A phenylalanine on a beta strand, next to a pair of glycines, lies at the heart of the site we are looking at. Its ring offers a binder something hydrophobic to gather around, while the glycines leave the backbone open to a close approach. The target is the delta subunit of mitochondrial ATP synthase from Schizosaccharomyces pombe.

Here is its sequence: AQAVQKNEKLVLSMALPYQTIYEKVPVTQVDIPAEDGEMGILKDHVPMIQCLKPGVISVTDESSNKSKYFISGGFAVQQPSNELSITVPEAYKLEDFSSSVANQLLEKHKAEMNSSDEGVAAEAAVRVSVLESLVRALK

And here is the nanobody we start from: QLQLVESGGGLVQAGGSLRLSCTASGSVSLMGWFRQGPGKEREFVASIYWSNGIAYYVDSVKGRFTISRDNAKNTLYLQMNSLKSEDTAVYYCAANSSSPSSGTGHWGKGTRVTVSS

Here is the predicted structure of the unmutated complex.
Amino acid sequence: AQAVQKNEKLVLSMALPYQTIYEKVPVTQVDIPAEDGEMGILKDHVPMIQCLKPGVISVTDESSNKSKYFISGGFAVQQPSNELSITVPEAYKLEDFSSSVANQLLEKHKAEMNSSDEGVAAEAAVRVSVLESLVRALK
Amino acid sequence: QLQLVESGGGLVQAGGSLRLSCTASGSVSLMGWFRQGPGKEREFVASIYWSNGIAYYVDSVKGRFTISRDNAKNTLYLQMNSLKSEDTAVYYCAANSSSPSSGTGHWGKGTRVTVSS
Repeated sequence: AQAVQKNEKLVLSMALPYQTIYEKVPVTQVDIPAEDGEMGILKDHVPMIQCLKPGVISVTDESSNKSKYFISGGFAVQQPSNELSITVPEAYKLEDFSSSVANQLLEKHKAEMNSSDEGVAAEAAVRVSVLESLVRALK
Repeated sequence: QLQLVESGGGLVQAGGSLRLSCTASGSVSLMGWFRQGPGKEREFVASIYWSNGIAYYVDSVKGRFTISRDNAKNTLYLQMNSLKSEDTAVYYCAANSSSPSSGTGHWGKGTRVTVSS
């Protein structure tokens, strides 16, 4: 097999279905809510694959600033090249929420669960489930 | 509990094609294919968001493999073309449930693909 070109730094790509949060961005560390518990990924971490639980991803940039995202699940793939790819169905940046905002969103989407449109109601039910977990995470 | 059932594996000559299927018993938000070759660690092959069908691939399969889904049948597919001996592996379907309380990953039992030279 061809030798993989190895980045000198941990390089993060993190995406949602309709948005890219990080695209090949050098970072110092990423903490993920793996199936067996929280784990930290640094440069030169062994290649691995994790299914992610609902929980918090923490991204430490090269300036030591942390950005935290609540996620509903996902996949994390660390490659020998030091490229870490994270795909998640939903993510919420915790710095953008207070408990009051999270509860307001929860109530909004709970109301939408009563829609006669099955598509709207189904999407709302998924959002309510995630938001209930977010509210717990903000406590 | 969410169950995943793979099918479609088999023996194929290099250069040939196979299509793998994985049917899920419940609602999913993200599904993917992973594989483990003889004496190797399990590796990512491809994933797809259930909501919009946007897909991601490992570089070694880009242009040769296509992941897709059929929402009506709750089924994930992997079309594998231009197969090479290094594609020989047990292929696993994986999924995240749509429920956060069941967000722990679910894995199928795998389906074997053997590519003969």

Numbering runs sequentially along each chain and follows no antibody scheme. All the structures and binding effects are computed estimates, and none has been tested by experiment.

That phenylalanine is target Phe75, and binder Leu30, Phe34, Ser47 and Ala94 surround it. To one side, binder Tyr49 and Asn52 meet the region around target Pro17. Elsewhere, binder Gly105 and Trp107 reach target Glu35 and Cys51. Each mutant is built on the best design so far, which I call the template, and is judged against it.

We begin with p.Ser29Phe + p.Tyr49Thr. Binder Ser29 rests on target Pro89, while Tyr49 lies against target Leu16, Pro17 and Val88 and hydrogen-bonds to the backbone of Ala15 and Val88. Computed binding goes down. The model cannot place this mutant reliably, so either crowding at 29 or losing the ring at 49 could be responsible.

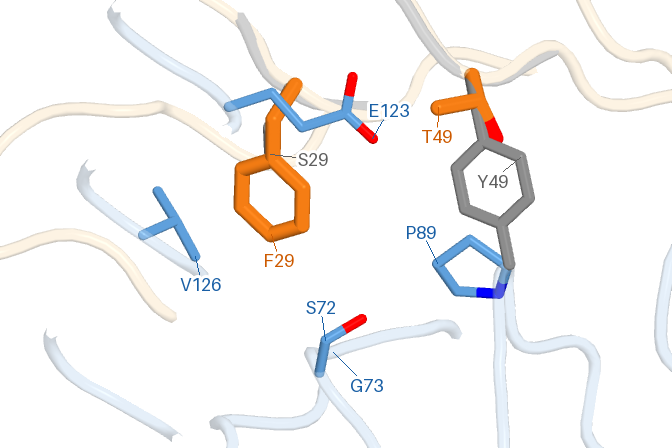
Binder p.Ser29Phe + p.Tyr49Thr, with the template overlaid on the mutant's pose, shows old side chains in gray, new ones in orange, and target residues including Ser72, Pro89 and Val126 in blue. Dashes in these pictures mark polar contacts in a single prediction; the text counts only contacts that most of the models share.

Next comes p.Ile54Phe + p.Gly105Ala. Binder Ile54 only grazes target Pro17, and the backbone of Gly105 hydrogen-bonds to target Glu35. The pair is predicted to be deleterious. No dependable pose emerges, so the contacts cannot tell us which change matters.

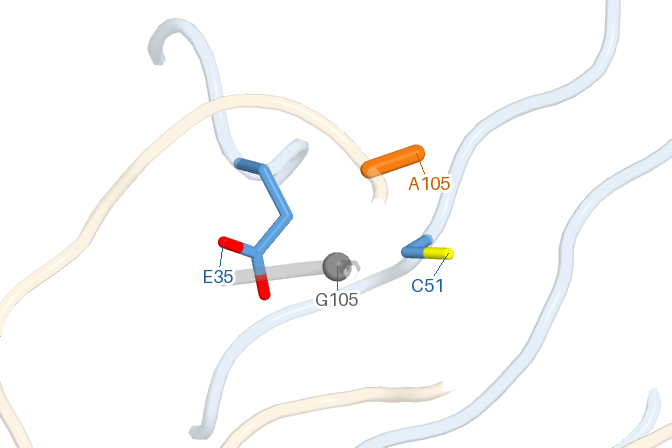
Binder p.Gly105Ala is shown with target Glu35 and Cys51.

Now take p.Tyr49Phe + p.Ser97Gly. Binder Tyr49 has its hydrogen bonds to the target backbone, whereas Ser97 has no lasting contact. This mutant is more likely to bind, by the model, and becomes the template. Phe49 gives up those bonds but keeps target Leu16, Pro17 and Val88 and adds Thr87; Gly97 finds no steady partner. Perhaps the ring sits better without a hydroxyl to accommodate, though glycine may also help by letting its loop bend.

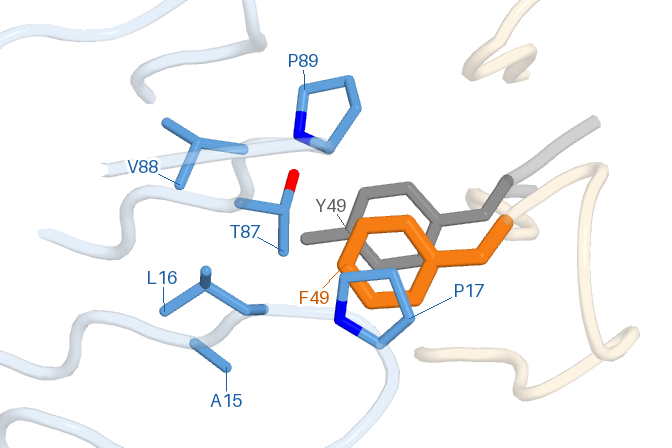
Binder p.Tyr49Phe appears among target Ala15, Leu16, Pro17, Thr87, Val88 and Pro89.

What about p.Leu30Ile + p.Asn96Ala? Binder Leu30 touches target Gly74, Phe75 and Thr87. Asn96 lies over target Gly73 and Gly74 and hydrogen-bonds to the backbone of Leu52 and Gly74. Here computed binding falls. Ile30 loses Thr87, and Ala96 trades its contacts for target Cys51 and Phe75. The binder gains contacts around target Tyr18 but loses others at Leu16, Val77 and Pro89, which suggests a less favorable seating.

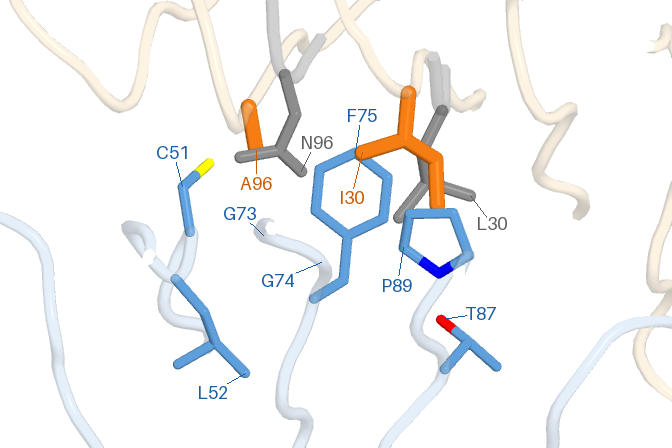
Target Cys51, Gly74, Phe75 and Thr87 are among the residues around binder p.Leu30Ile + p.Asn96Ala.

With p.Ile54Tyr, we alter just the binder residue that brushes target Pro17. The change is predicted to be probably deleterious. Tyr54 holds no steady contact, and although binder His106 gains target Cys51, Asn96 loses its bond to target Gly74. A ring here may disturb the fit while offering nothing itself.

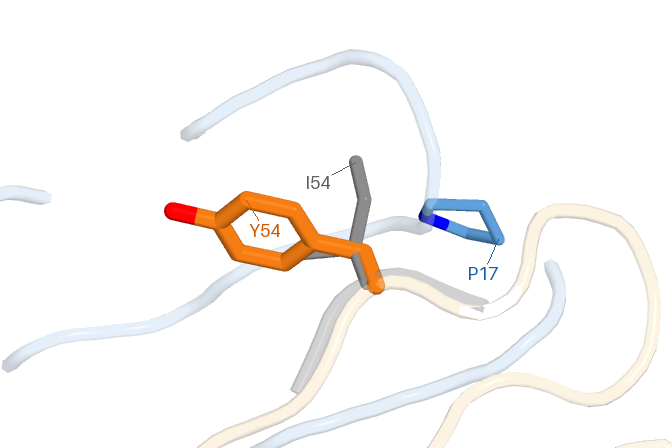
Binder p.Ile54Tyr is drawn with target Pro17.

In p.Ser29Gly + p.Asn96Met, we replace the serine on target Pro89 and the asparagine bonded to target Leu52 and Gly74. By the model, the mutant is less likely to bind. Gly29 hardly reaches Pro89, while Met96 spreads over target Cys51, Gly73, Gly74 and Phe75 without those bonds. Broader contact is evidently no guarantee: methionine may be too bulky, or glycine may loosen its loop.

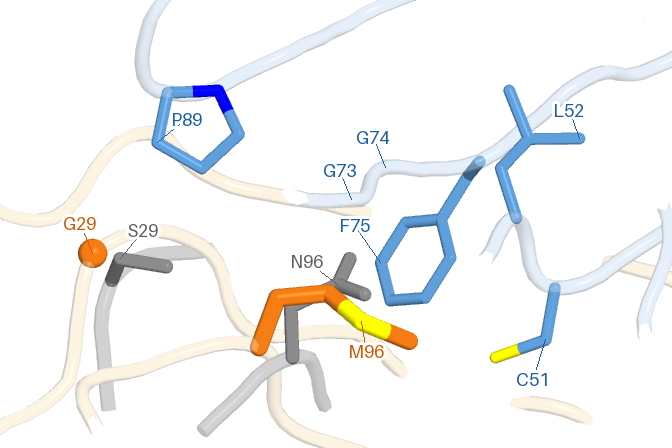
Binder p.Ser29Gly + p.Asn96Met is seen with target residues including Cys51, Gly74, Phe75 and Pro89.

Consider p.Phe49Tyr + p.Thr104Ser. Binder Phe49 nestles among target Leu16, Pro17, Thr87 and Val88, and Thr104 skims target Glu35 and Lys53. Computed binding drops sharply, and the model settles on no trustworthy pose. The restored hydroxyl is a plausible cause, but this pair does not isolate it.

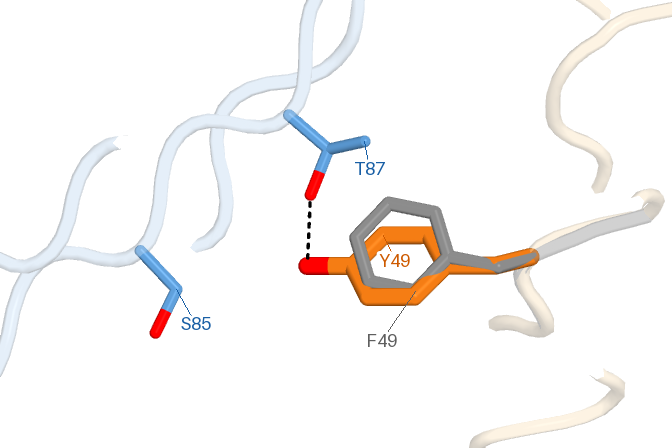
Binder p.Phe49Tyr, with the template overlaid on the mutant's pose, is shown near target Ser85 and Thr87.

Then we have p.Ile54Lys + p.Gly105Ala, involving the light touch on target Pro17 and the backbone bond to target Glu35. The prediction is about neutral, and the template stays. Lys54 still just grazes Pro17. Ala105 exchanges the bond for contact with target Cys51, while binder Trp107 loses Cys51 and Arg42 loses target Ile49. Gains and losses may simply cancel.

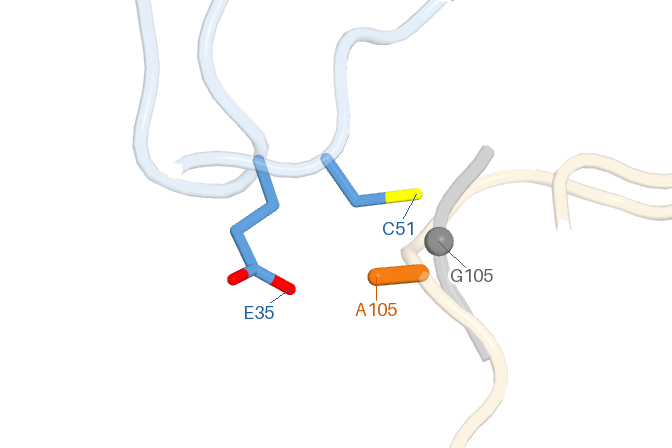
Target Glu35 and Cys51 accompany binder p.Gly105Ala.

Turn to p.Ser29Ala + p.Asn96Ala. Again, binder Ser29 sits on target Pro89, and Asn96 bonds to the backbone of target Leu52 and Gly74. Computed binding goes up, and both changes enter the template. Ala29 keeps Pro89, and Ala96 lies against target Gly74 and Phe75. Small nonpolar groups plausibly suit this close approach. Notice that Ala96 also appeared in an unfavorable mutant, alongside Ile30, so its partner change appears to matter.

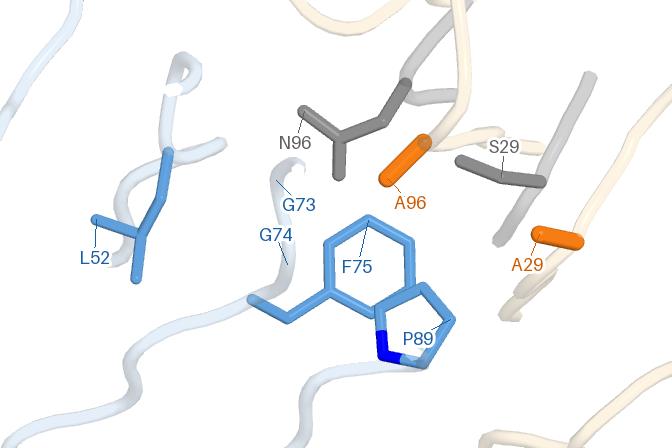
Binder p.Ser29Ala + p.Asn96Ala is shown with target Leu52, Gly73, Gly74, Phe75 and Pro89.

Our next mutant is p.Met31Trp + p.Gly105Met. Binder Met31 has only marginal contact with target Phe75, as Gly105 now does with target Glu35 and Cys51. The pair is predicted to be strongly deleterious. There is no reliable pose to inspect, though either larger side chain could crowd the interface or the nanobody's own fold.

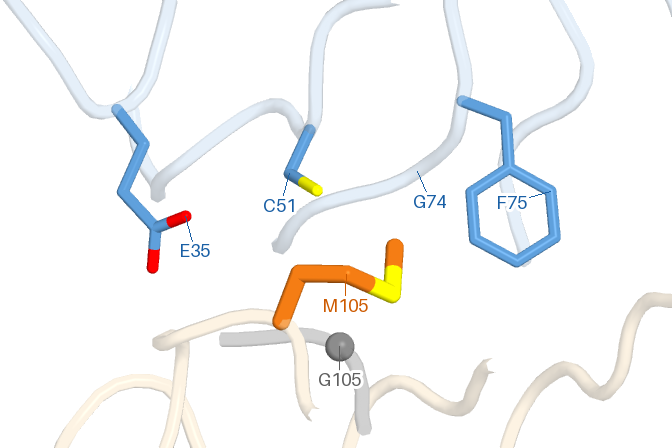
Binder p.Gly105Met appears with target Glu35, Cys51, Gly74 and Phe75.

In p.Met31Trp + p.Asn52Ile, the same change near target Phe75 has a different partner. Binder Asn52 touches target Pro17 and Tyr18 and hydrogen-bonds to the Pro17 backbone. The model finds this mutant far less likely to bind and cannot dock it with confidence. Trp31 is the shared suspect, but isoleucine also lacks a hydrogen-bonding side chain.

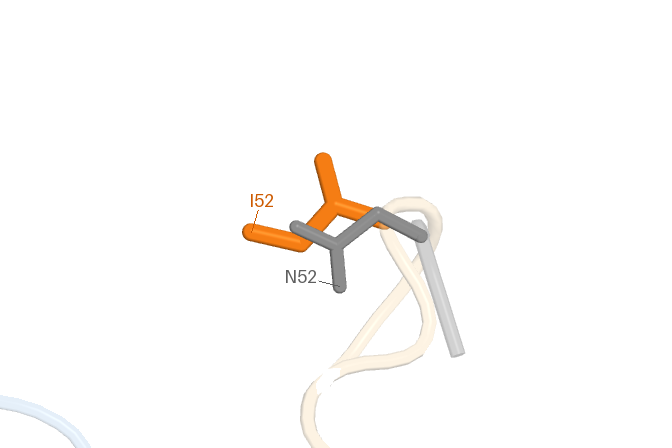
Binder p.Asn52Ile is shown with the template overlaid on the mutant's pose.

Let us look at p.Gly103Tyr + p.Thr104Ser. Binder Gly103 has no stable contact, and Thr104 brushes target Glu35. Computed binding declines. Yet Tyr103 hydrogen-bonds to the backbone of target Leu52 and Lys53 and lies against both and Pro54, while Ser104 still brushes Glu35. Binder Pro100 loses target Val126, so the new contacts may come at the cost of the loop's hold on the target helix.

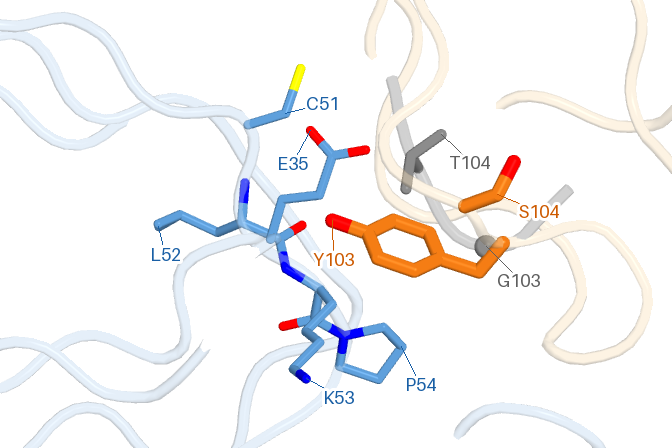
Binder p.Gly103Tyr + p.Thr104Ser is drawn with target Glu35, Cys51, Leu52, Lys53 and Pro54.

The single change p.Ile54Met returns us to the fringe of target Pro17. It is predicted to be neutral and is not kept. Met54 touches Pro17 just as lightly, and binder Pro100 gains target Ala122. A flexible chain seems to be tolerated at this edge.

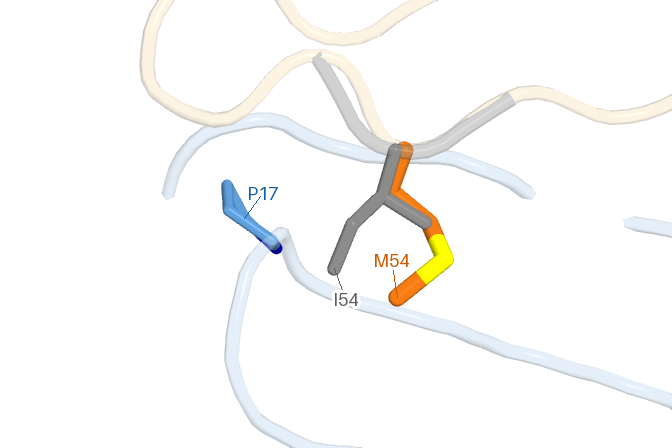
Target Pro17 is shown beside binder p.Ile54Met.

Now try p.Phe49Tyr + p.Gly103Ser. In this template, binder Phe49 contacts target Leu16, Pro17, Thr87, Val88 and Pro89, and Gly103 has no steady partner. Computed binding falls steeply. Tyr49 regains the backbone bonds to target Ala15 and Val88 but loses Thr87, and Ser103 stays unengaged. Despite new hydrogen bonds elsewhere, binder Ser47, Tyr56 and Pro100 lose target Phe75, Thr87 and Val126, respectively. Satisfying the hydroxyl may pull the surrounding packing out of place.

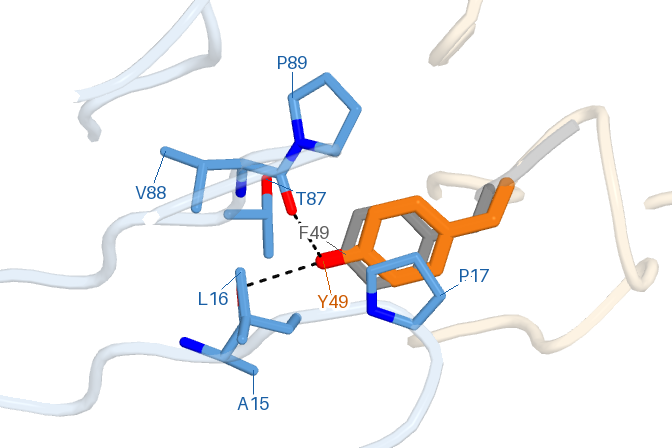
Binder p.Phe49Tyr sits among target Ala15, Leu16, Pro17, Thr87, Val88 and Pro89.

The mutant p.Phe49Tyr + p.Ala55Thr alters that same ring, together with a binder alanine that has no regular target contact. By the model, it is much less likely to bind. Thr55 finds no partner, and Tyr49 again gains the backbone bonds and loses target Thr87, while binder Ser47 again leaves target Phe75. Tyrosine has now fared badly with three different companions, which strongly suggests that the hydroxyl is the problem.

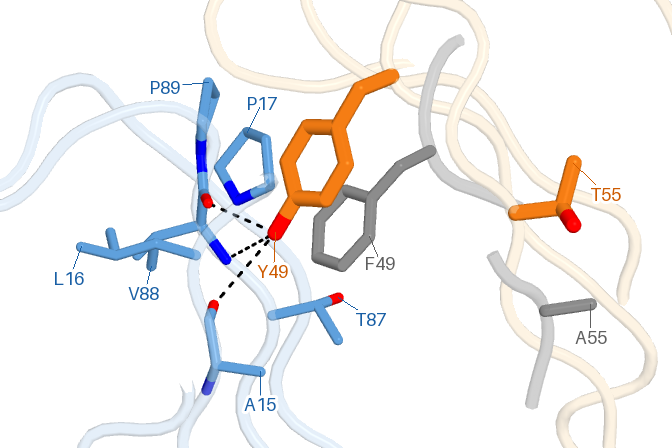
Binder p.Phe49Tyr + p.Ala55Thr is seen with target residues including Ala15, Pro17, Thr87 and Val88.

With p.Ala95Leu, we enlarge a binder residue that scarcely meets target Phe75. The change is predicted to be deleterious. Leu95 makes no more of that contact. The backbone of binder Ser101 gains a hydrogen bond to target Ser129, but Pro100 loses target Val126, so the extra bulk may act indirectly by rearranging the loop.

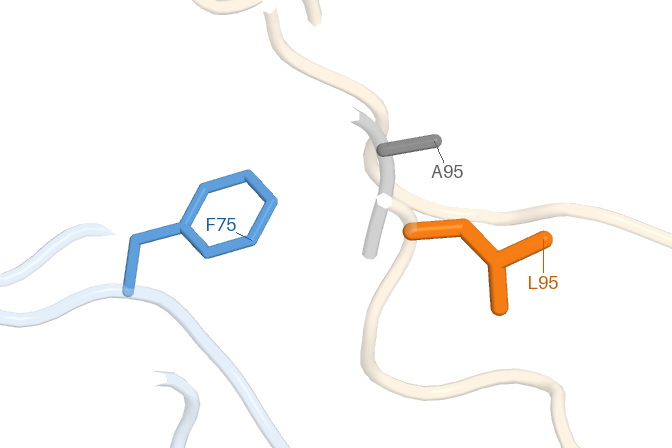
Binder p.Ala95Leu is drawn with target Phe75.

Next is p.Asn52Tyr, at the binder residue that touches target Pro17 and Tyr18 and bonds to the Pro17 backbone. Computed binding goes down a long way. Tyr52 keeps both neighbors but loses the bond, and binder Tyr56 and Pro100 slip off target Thr87 and Val126. The compact amide probably fits this loop in a way a large ring cannot.

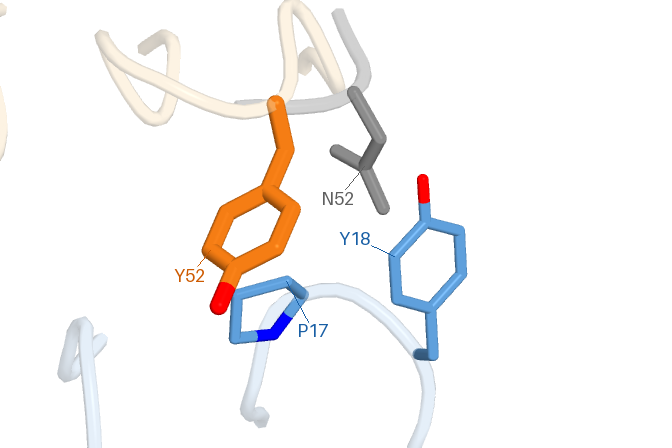
Binder p.Asn52Tyr appears with target Pro17 and Tyr18.

Take p.Ile54Lys on its own, where the isoleucine grazes target Pro17. It is predicted to be slightly beneficial, and we carry it forward. Lys54 makes the same faint contact, so the contacts do not explain the gain. A flexible, charged side chain may simply suit a position at the rim.

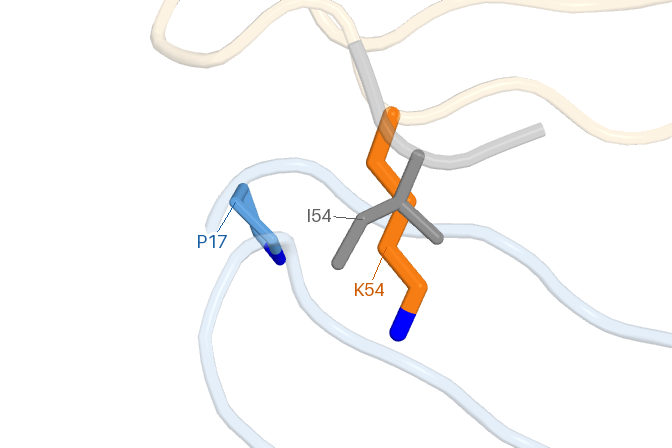
Binder p.Ile54Lys is shown next to target Pro17.

Now consider p.Tyr56Asn + p.Gly97Leu. Binder Tyr56 leans on target Thr87, and Gly97 lightly touches target Ser72, Gly73, Pro89 and Val126. The model rates this mutant far less likely to bind. Neither new residue holds a contact, and the nanobody shifts, with Leu30 losing target Gly74 and Pro89. Removing the ring, filling the space beside the glycine, or both could be the cause.

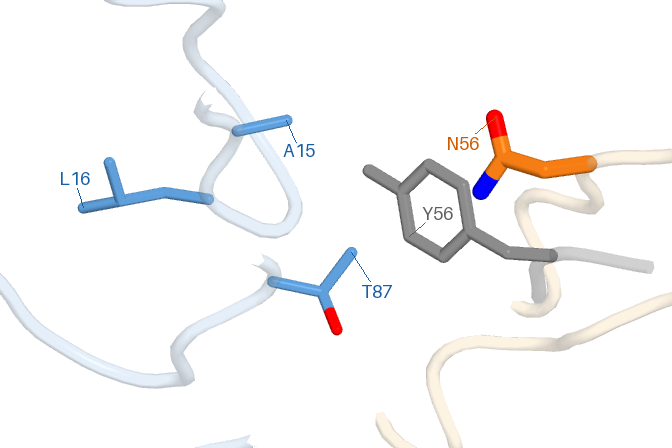
Binder p.Tyr56Asn is drawn with target Ala15, Leu16 and Thr87.

The best design overall therefore carries p.Ser29Ala + p.Tyr49Phe + p.Ile54Lys + p.Asn96Ala + p.Ser97Gly. By the model, it is far more likely to bind than the starting nanobody, with moderate confidence in the predicted interface.

Its sequence is: QLQLVESGGGLVQAGGSLRLSCTASGSVALMGWFRQGPGKEREFVASIFWSNGKAYYVDSVKGRFTISRDNAKNTLYLQMNSLKSEDTAVYYCAAAGSSPSSGTGHWGKGTRVTVSS

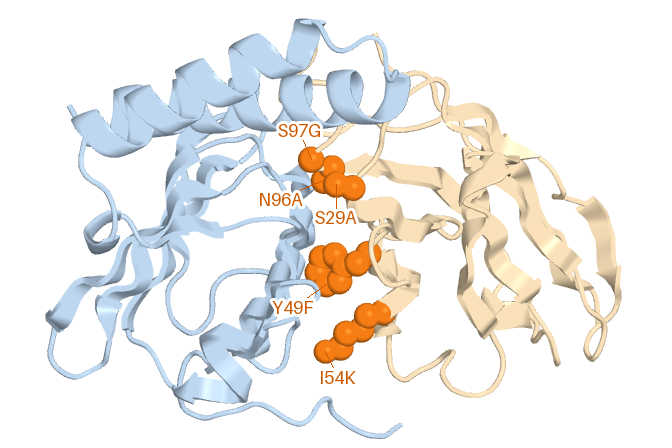
The whole complex shows the target in pale blue and the binder in pale orange, with orange spheres for side chains that differ from the start.

So what does this target want? The predictions favor a close, largely nonpolar fit around target Phe75, supplied by binder Leu30, Phe34, Ser47, Ala94 and Ala96. They favor phenylalanine at binder position 49, between target Leu16 and Pro17 on one side and Thr87 to Pro89 on the other. Nearby, they favor a compact hydrogen-bonding residue, binder Asn52, against the target Pro17 backbone, and they retain the ring of Tyr56 on target Thr87. Binder Arg42, Phe44 and Trp107 complete the surface at target Ile49, Val77 and Cys51, and Pro100 reaches target Ala125 and Val126, although none of these binder positions was varied.

The predictions also favor small binder residues: alanine at 29, 95 and 96, and glycine at 97, with the caution that most of this evidence comes from paired changes. At position 54 on the rim, lysine has a slight edge and aromatic rings look unfavorable. They argue against tyrosine at 49 or 52, against leucine at 95 and, less cleanly, against added bulk at 31, 97, 103 or 105. Above all, they favor preserving the packing across this site over adding hydrogen bonds at its expense.